Nanobody substitutions against a Rhodobacterales histidine kinase

The nanobody covered a mostly helical surface of a histidine kinase from Rhodobacterales, where aliphatic side chains lie among charged ones beside a short loop. All structures and binding effects described here were computed, not measured.

Target sequence: MKIRDVLKAKAQRALVTLPQGETLRAAAERLSQERIGTVVISNDGTQADGILSERDIVRRLASEGAGALERKVEEVMTRNVITCDPDETLDAALATMTDGRFRHMPVVEGGGMIGILSLGDAVKARLDEVAYERDAMEEMIKGH

Starting nanobody: EVQLVESGGGLVQAGGSLRLSCVASGITIGNGINAWYRQPPGNERDWVATIWNDLPAYADSVKGRFTVSRDNAKNTLYLQMNSLEPEDTATYYCWDVLRNIWGQGTLVTVSS

Computed backbone of the complex, before any changes:
Amino acid sequence: MKIRDVLKAKAQRALVTLPQGETLRAAAERLSQERIGTVVISNDGTQADGILSERDIVRRLASEGAGALERKVEEVMTRNVITCDPDETLDAALATMTDGRFRHMPVVEGGGMIGILSLGDAVKARLDEVAYERDAMEEMIKGH
Amino acid sequence: EVQLVESGGGLVQAGGSLRLSCVASGITIGNGINAWYRQPPGNERDWVATIWNDLPAYADSVKGRFTVSRDNAKNTLYLQMNSLEPEDTATYYCWDVLRNIWGQGTLVTVSS
Repeated sequence: MKIRDVLKAKAQRALVTLPQGETLRAAAERLSQERIGTVVISNDGTQADGILSERDIVRRLASEGAGALERKVEEVMTRNVITCDPDETLDAALATMTDGRFRHMPVVEGGGMIGILSLGDAVKARLDEVAYERDAMEEMIKGH
Repeated sequence: EVQLVESGGGLVQAGGSLRLSCVASGITIGNGINAWYRQPPGNERDWVATIWNDLPAYADSVKGRFTVSRDNAKNTLYLQMNSLEPEDTATYYCWDVLRNIWGQGTLVTVSS
């Protein structure tokens, strides 16, 4: 199974991004509105400049209180963004996220982002794959 | 009118438990970002716990003893405080983060 296949299986929605100059307030509002835990930071909509998560925002609120909401996203975001290609295998992506202990990878094709793969997306796709294989084997075993 | 109202504070002996409530009116706290802070006497307001999309986070000093939760049907945020120590003595505040609304606080006193 390819990452491209996992992206196709997800509900079709435009990729959610925020520019580096946005405030944490705007980011928290967007994350809540979209009901997502992570947003990709991009000034041009094509390059993954960083990743910002709910946990990043909570951490700043804990240390700085309400003043944290006025900080710029670029001050808080994770800059070491690991991306993947849609033609990579699901297993390769799972290994990469597991080994690197991160939960999201922007998917890049032809120099531009086309989506984001979460660890949850990858695990779900793997579980569905295993269930399908089991059901097919059960049908063969039962005979006919 | 938009309000957050804390209750459930009081005097308790060390090792005891209390459950704080924060009832919201005029807003729905459902899927928002809600937090508990506390202000010990003569000190600054410290973070205690946050809940966002049903995912809690805790300060190290309360981890394993305190539990934050939210009942959307009652529009209420809770803080269950167990194994209380005198260092937990403070005024406890709830906060609706995105709306920047604080309650007026409820005093918790933990005696030795």

Numbering is sequential along each chain, with no antibody scheme. Initially, binder W52 in CDR2 lay against target A28, L31, E54, I57 and V58, while CDR3 reached target R25, E29, L61 and L69. Each round modified the template, the best design so far, and was compared with it.

Round 1 tried I33→V + L55→F + V97→N + L98→T, spanning all three CDRs. Predicted affinity fell, and the template stayed. No reliable pose emerged. Binder V97 had rested against target L61 and L69, and binder L98 against target E29, so polar replacements may have weakened that packing.

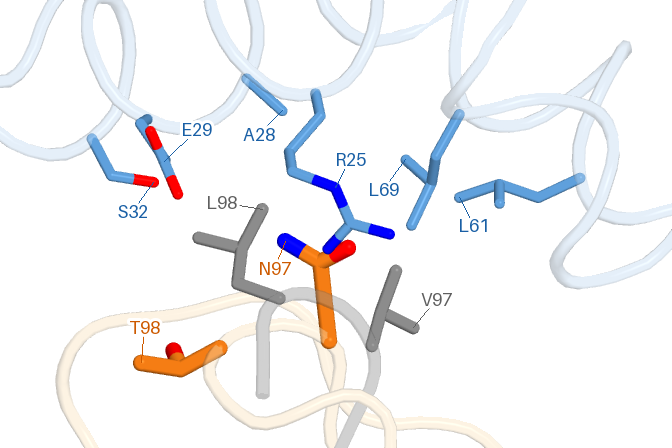
V97→N and L98→T overlaid on the template pose near target R25, E29, L61 and L69, with old side chains gray, new ones orange and target residues blue. These views use one predicted model apiece and draw its polar contacts as dashes; the discussion ignores those that don't recur across predictions.

Round 2 made I33→L in CDR1 + W52→F in CDR2. Predicted affinity rose sharply, and this became the template. Binder I33 had only grazed target A28, whereas leucine packed against target L61. Binder F52 kept tryptophan's packing partners but lost its hydrogen bond to target S32. Nearby, binder L55 settled against target E54 and R55. Better nonpolar fit plausibly helped, though neither substitution was isolated.

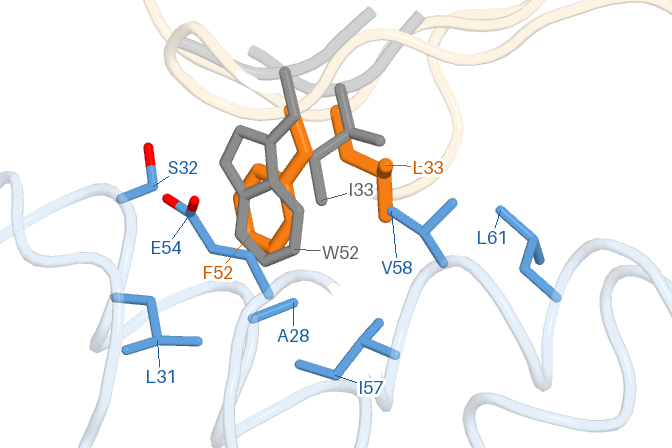
W52→F and I33→L with target A28, L31, S32, E54, I57, V58 and L61.

With G32→A + L55→A + V97→I + N100→D, round 3 brought a large fall in predicted affinity and was discarded. Binder A55 barely reached target E54, and I97 kept target L61 but lost L69. Neither A32 nor D100 of the binder made steady contact. Unchanged binder residues also loosened: F52 left target V58, and the L98 backbone lost its hydrogen bond to target R25.

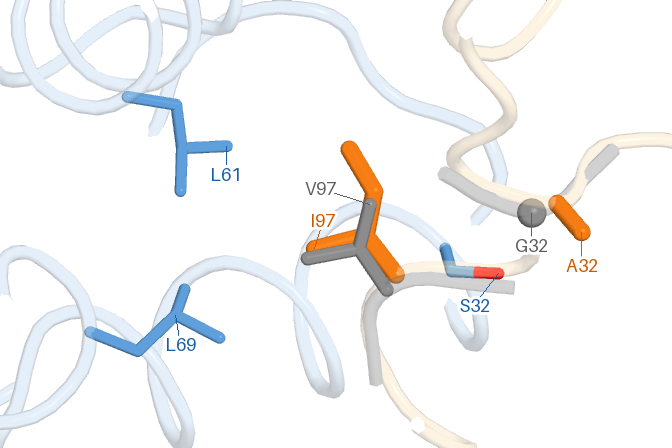
V97→I and G32→A with target S32, L61 and L69.

Round 4 combined T50→M + F52→R + L55→Q in CDR2 with L98→E in CDR3. Predicted affinity dropped steeply, leaving the template unchanged. The complex could not be placed with confidence. Arginine would bring charge into the largely nonpolar site of binder F52, and glutamate would sit near the like-charged target E29; either could have hurt.

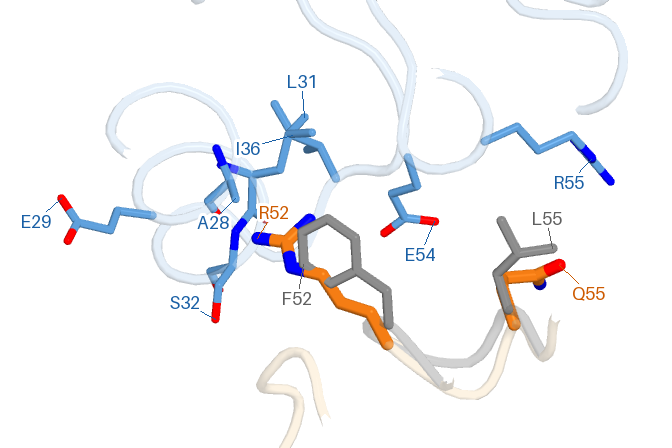
F52→R and L55→Q overlaid on the template pose near target A28, L31, E54 and R55.

Round 5 took T50→M alone. Predicted affinity rose, and the substitution was kept. Binder T50 had touched only target V58; methionine also reached L61 and A62. The longer nonpolar side chain apparently covered this hydrophobic stretch of helix better, although binder W95 lost its contact with target L61.

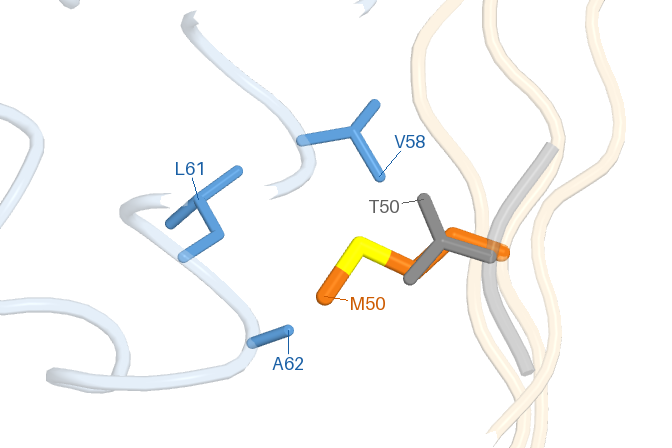
T50→M with target V58, L61 and A62.

Round 6 introduced G30→E in CDR1 and M50→T + L55→A + P56→I in CDR2. A rise in predicted affinity made this the template. Binder A55 packed against target V58 as well as E54 and R55, while the new E30 and I56 brushed target R35 and V58, respectively. However, restoring threonine gave up methionine's extra reach, and binder F52 lost target I57 and V58. The contacts do not clearly explain the gain.

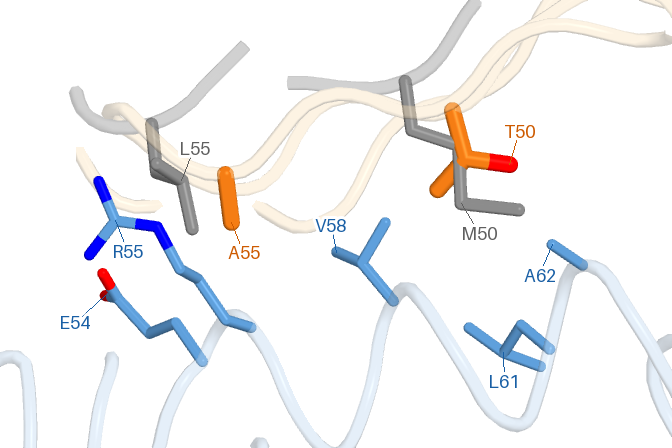
L55→A and M50→T with target E54, R55, V58, L61 and A62.

In round 7, E30→Y + N31→H + L33→P + L98→M left predicted affinity about level, and the template was retained. In CDR1, positions 30 and 31 lost contact with target R35, while proline still packed against target L61. In CDR3, methionine added target R25 and L69 to leucine's partners, A28 and E29. Gains and losses may have cancelled.

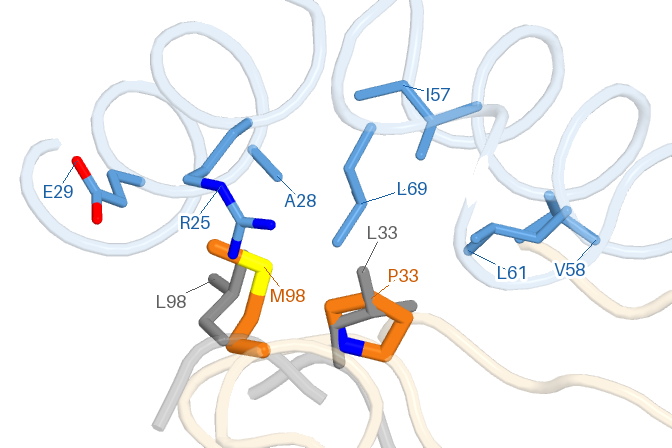
L98→M and L33→P with target R25, A28, E29, L61 and L69.

Round 8 tested N31→F + T50→I + F52→A + I56→V. Predicted affinity fell, so none was kept. Binder I50 reached target L61 and A62, as methionine had, but A52 retained only target E54, losing A28 and L31. Binder D54 also came close to the like-charged target E54. Removing the aromatic ring probably left poorly filled space.

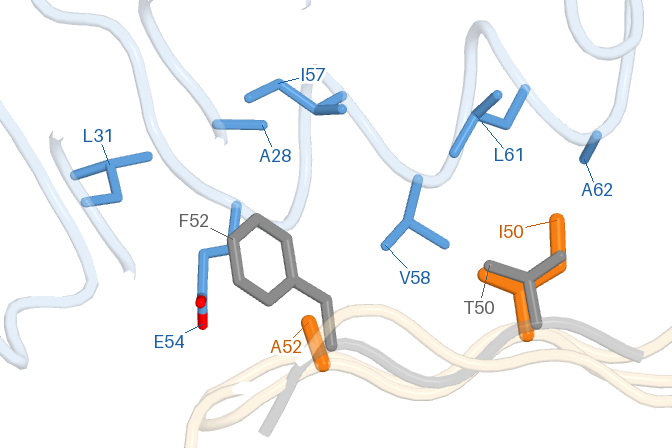
F52→A and T50→I with target A28, L31, E54, V58, L61 and A62.

Round 9 isolated N31→F in CDR1. Predicted affinity held steady, as did the template. Phenylalanine preserved the hydrogen bond to target S32 and the packing against R35. That bond uses the binder's backbone, which may explain the tolerance for a different side chain. This substitution alone was therefore unlikely to account for round 8.

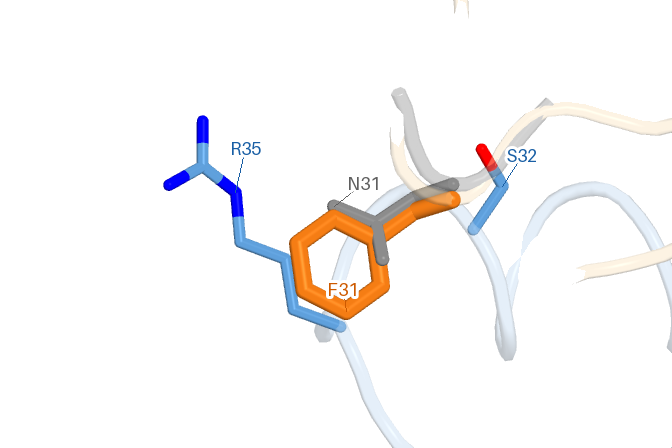
N31→F with target S32 and R35.

For E30→L + L33→Y + W95→T + L98→R in round 10, predicted affinity fell heavily, and the variant was dropped. No dependable pose was found. Tyrosine might crowd the place where binder L33 met target L61, and threonine would remove the broad ring that binder W95 laid on target A66, but these remain guesses.

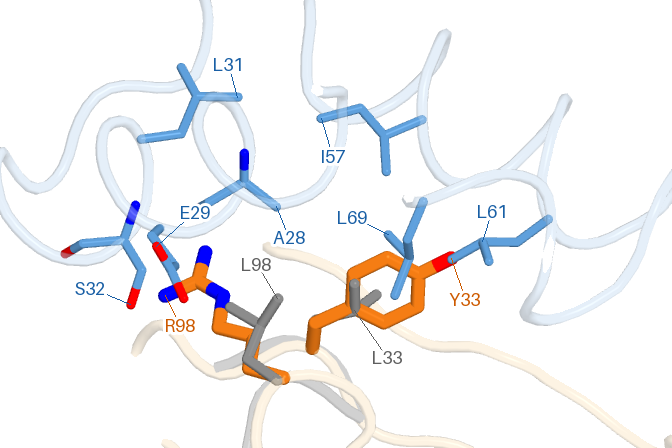
L98→R and L33→Y overlaid on the template pose near target A28, E29, L61 and L69.

Round 11 paired F52→K with V97→D. The fall in predicted affinity was large, and the template stood. The model gave no credible arrangement. Binder F52 had packed against target A28, L31 and E54, while V97 skimmed target R25 and L69. Although opposite charges were nearby, shedding water to place lysine and aspartate beside nonpolar groups was probably costly.

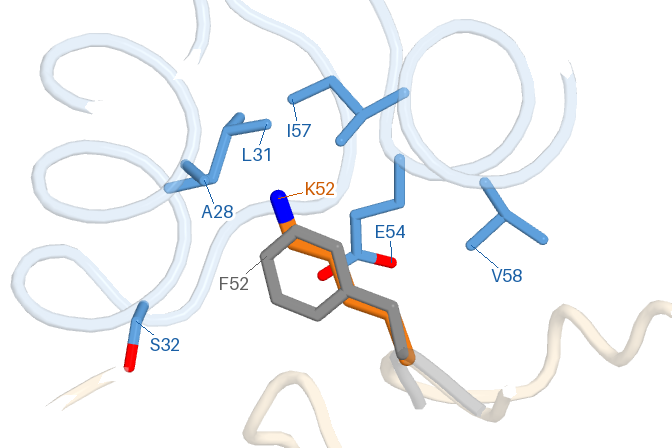
F52→K overlaid on the template pose near target A28, L31, E54, I57 and V58.

Round 12, L33→Y + F52→Q + I56→V + V97→I, sent predicted affinity far down and was not carried forward. The nanobody moved to another surface, with its Y33 against target V123, Q52 against target H144, and I97 against target R126 and L127. These contacts more likely reflected loss of the original fit than a useful alternative site.

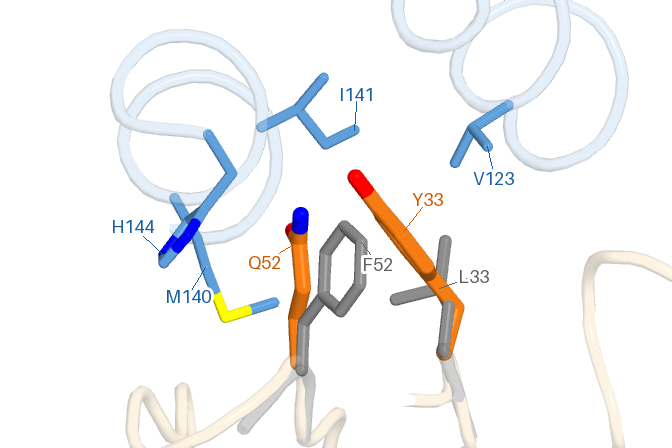
F52→Q and L33→Y, with the template laid onto the new pose near target V123, M140, I141 and H144.

Round 13 applied N53→H + I56→L + A57→G in CDR2 and L98→R in CDR3. Predicted affinity fell substantially; the template remained. Without a trustworthy pose, the cause was unclear. Histidine may have disrupted the hydrogen bond from binder N53 to target E54, and arginine may have fitted poorly where binder L98 met target A28 and E29.

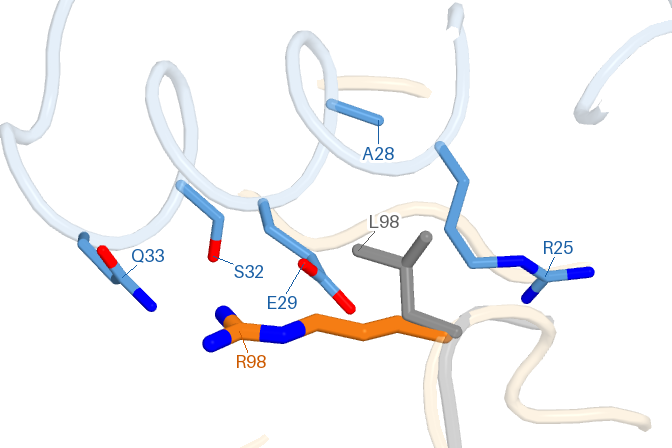
L98→R overlaid on the template pose near target R25, A28 and E29.

Round 14 brought I29→V + N31→T + N53→F + V97→I. Predicted affinity rose, giving a new template. In CDR2, F53 gave up asparagine's hydrogen bond to target E54 but packed across target L31, S32, R35, I36 and E54. Binder T31 and I97 kept their predecessors' contacts, and V29 made no steady ones. The ring spanning helix and loop was the likeliest contributor, though it was not tested alone.

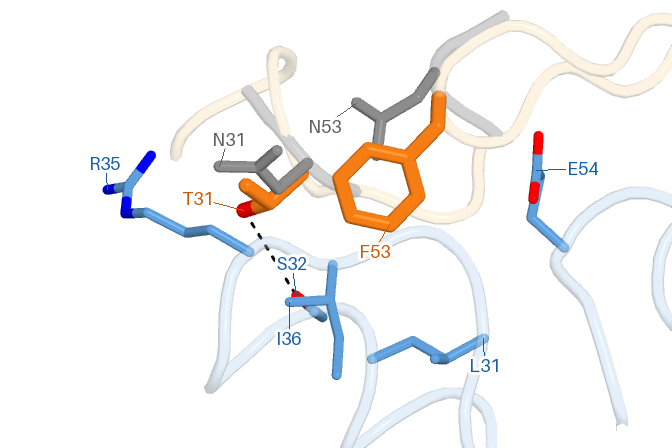
N53→F and N31→T with target L31, S32, R35, I36 and E54.

Round 15 made the single CDR3 substitution L98→Q. Predicted affinity went down, so leucine stayed. Glutamine hydrogen-bonded to target E29 but lost leucine's packing against A28 and E29. A polar bond that competes with water apparently did not repay the lost packing.

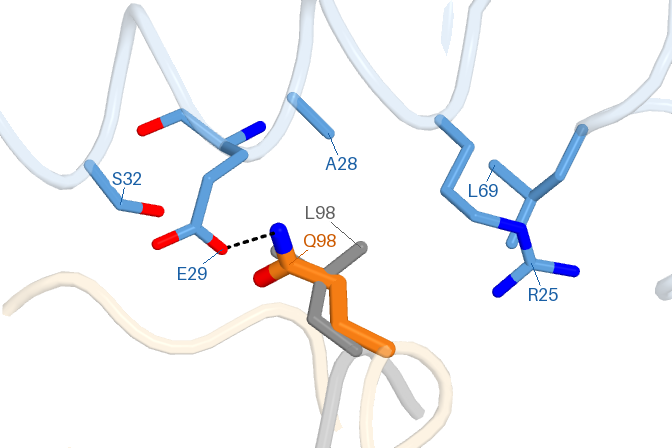
L98→Q with target R25, A28, E29, S32 and L69.

In round 16, I56→N made no appreciable difference to predicted affinity, and the template was kept. Both side chains only grazed target V58, suggesting that this CDR2 position was too peripheral for polarity to matter much.

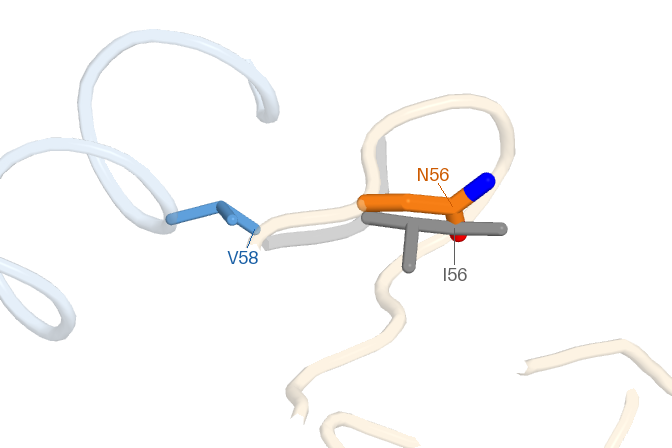
I56→N with target V58.

The best design was the round 14 template, with predicted affinity far above the start. It carried I29→V + G30→E + N31→T + I33→L + W52→F + N53→F + L55→A + P56→I + V97→I. Its interface was modelled with confidence and included a salt bridge between binder E30 and target R35.

Final nanobody: EVQLVESGGGLVQAGGSLRLSCVASGITVETGLNAWYRQPPGNERDWVATIFFDAIAYADSVKGRFTVSRDNAKNTLYLQMNSLEPEDTATYYCWDILRNIWGQGTLVTVSS

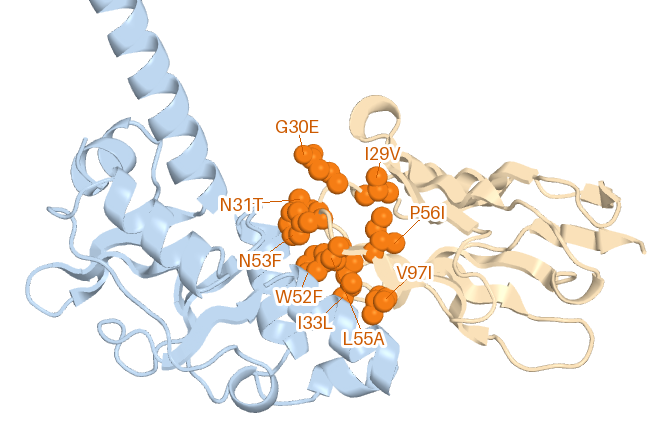
The final complex, with the target pale blue, the binder pale orange and side chains that differ from the start as orange spheres.

Against this target, the predictions favor nonpolar coverage of the helices and neighboring loop. Phenylalanines at binder positions 52 and 53 carried the center, over target A28, L31, S32, R35, I36 and E54. Around them, the favored binder had L33 on target L61, L98 on target A28 and E29, and W47 and W95 on target A62 and A66. Binder position 50 suited methionine over target V58, L61 and A62, although threonine served in the best design. Binder positions 31 and 56 tolerated both polar and nonpolar side chains.

The predictions argue against charged, polar or very small residues at binder position 52, and against charge at 97 or 98, though all were tried only in combinations. The most direct warning came from binder position 98, where trading leucine's packing for a hydrogen bond lowered predicted affinity.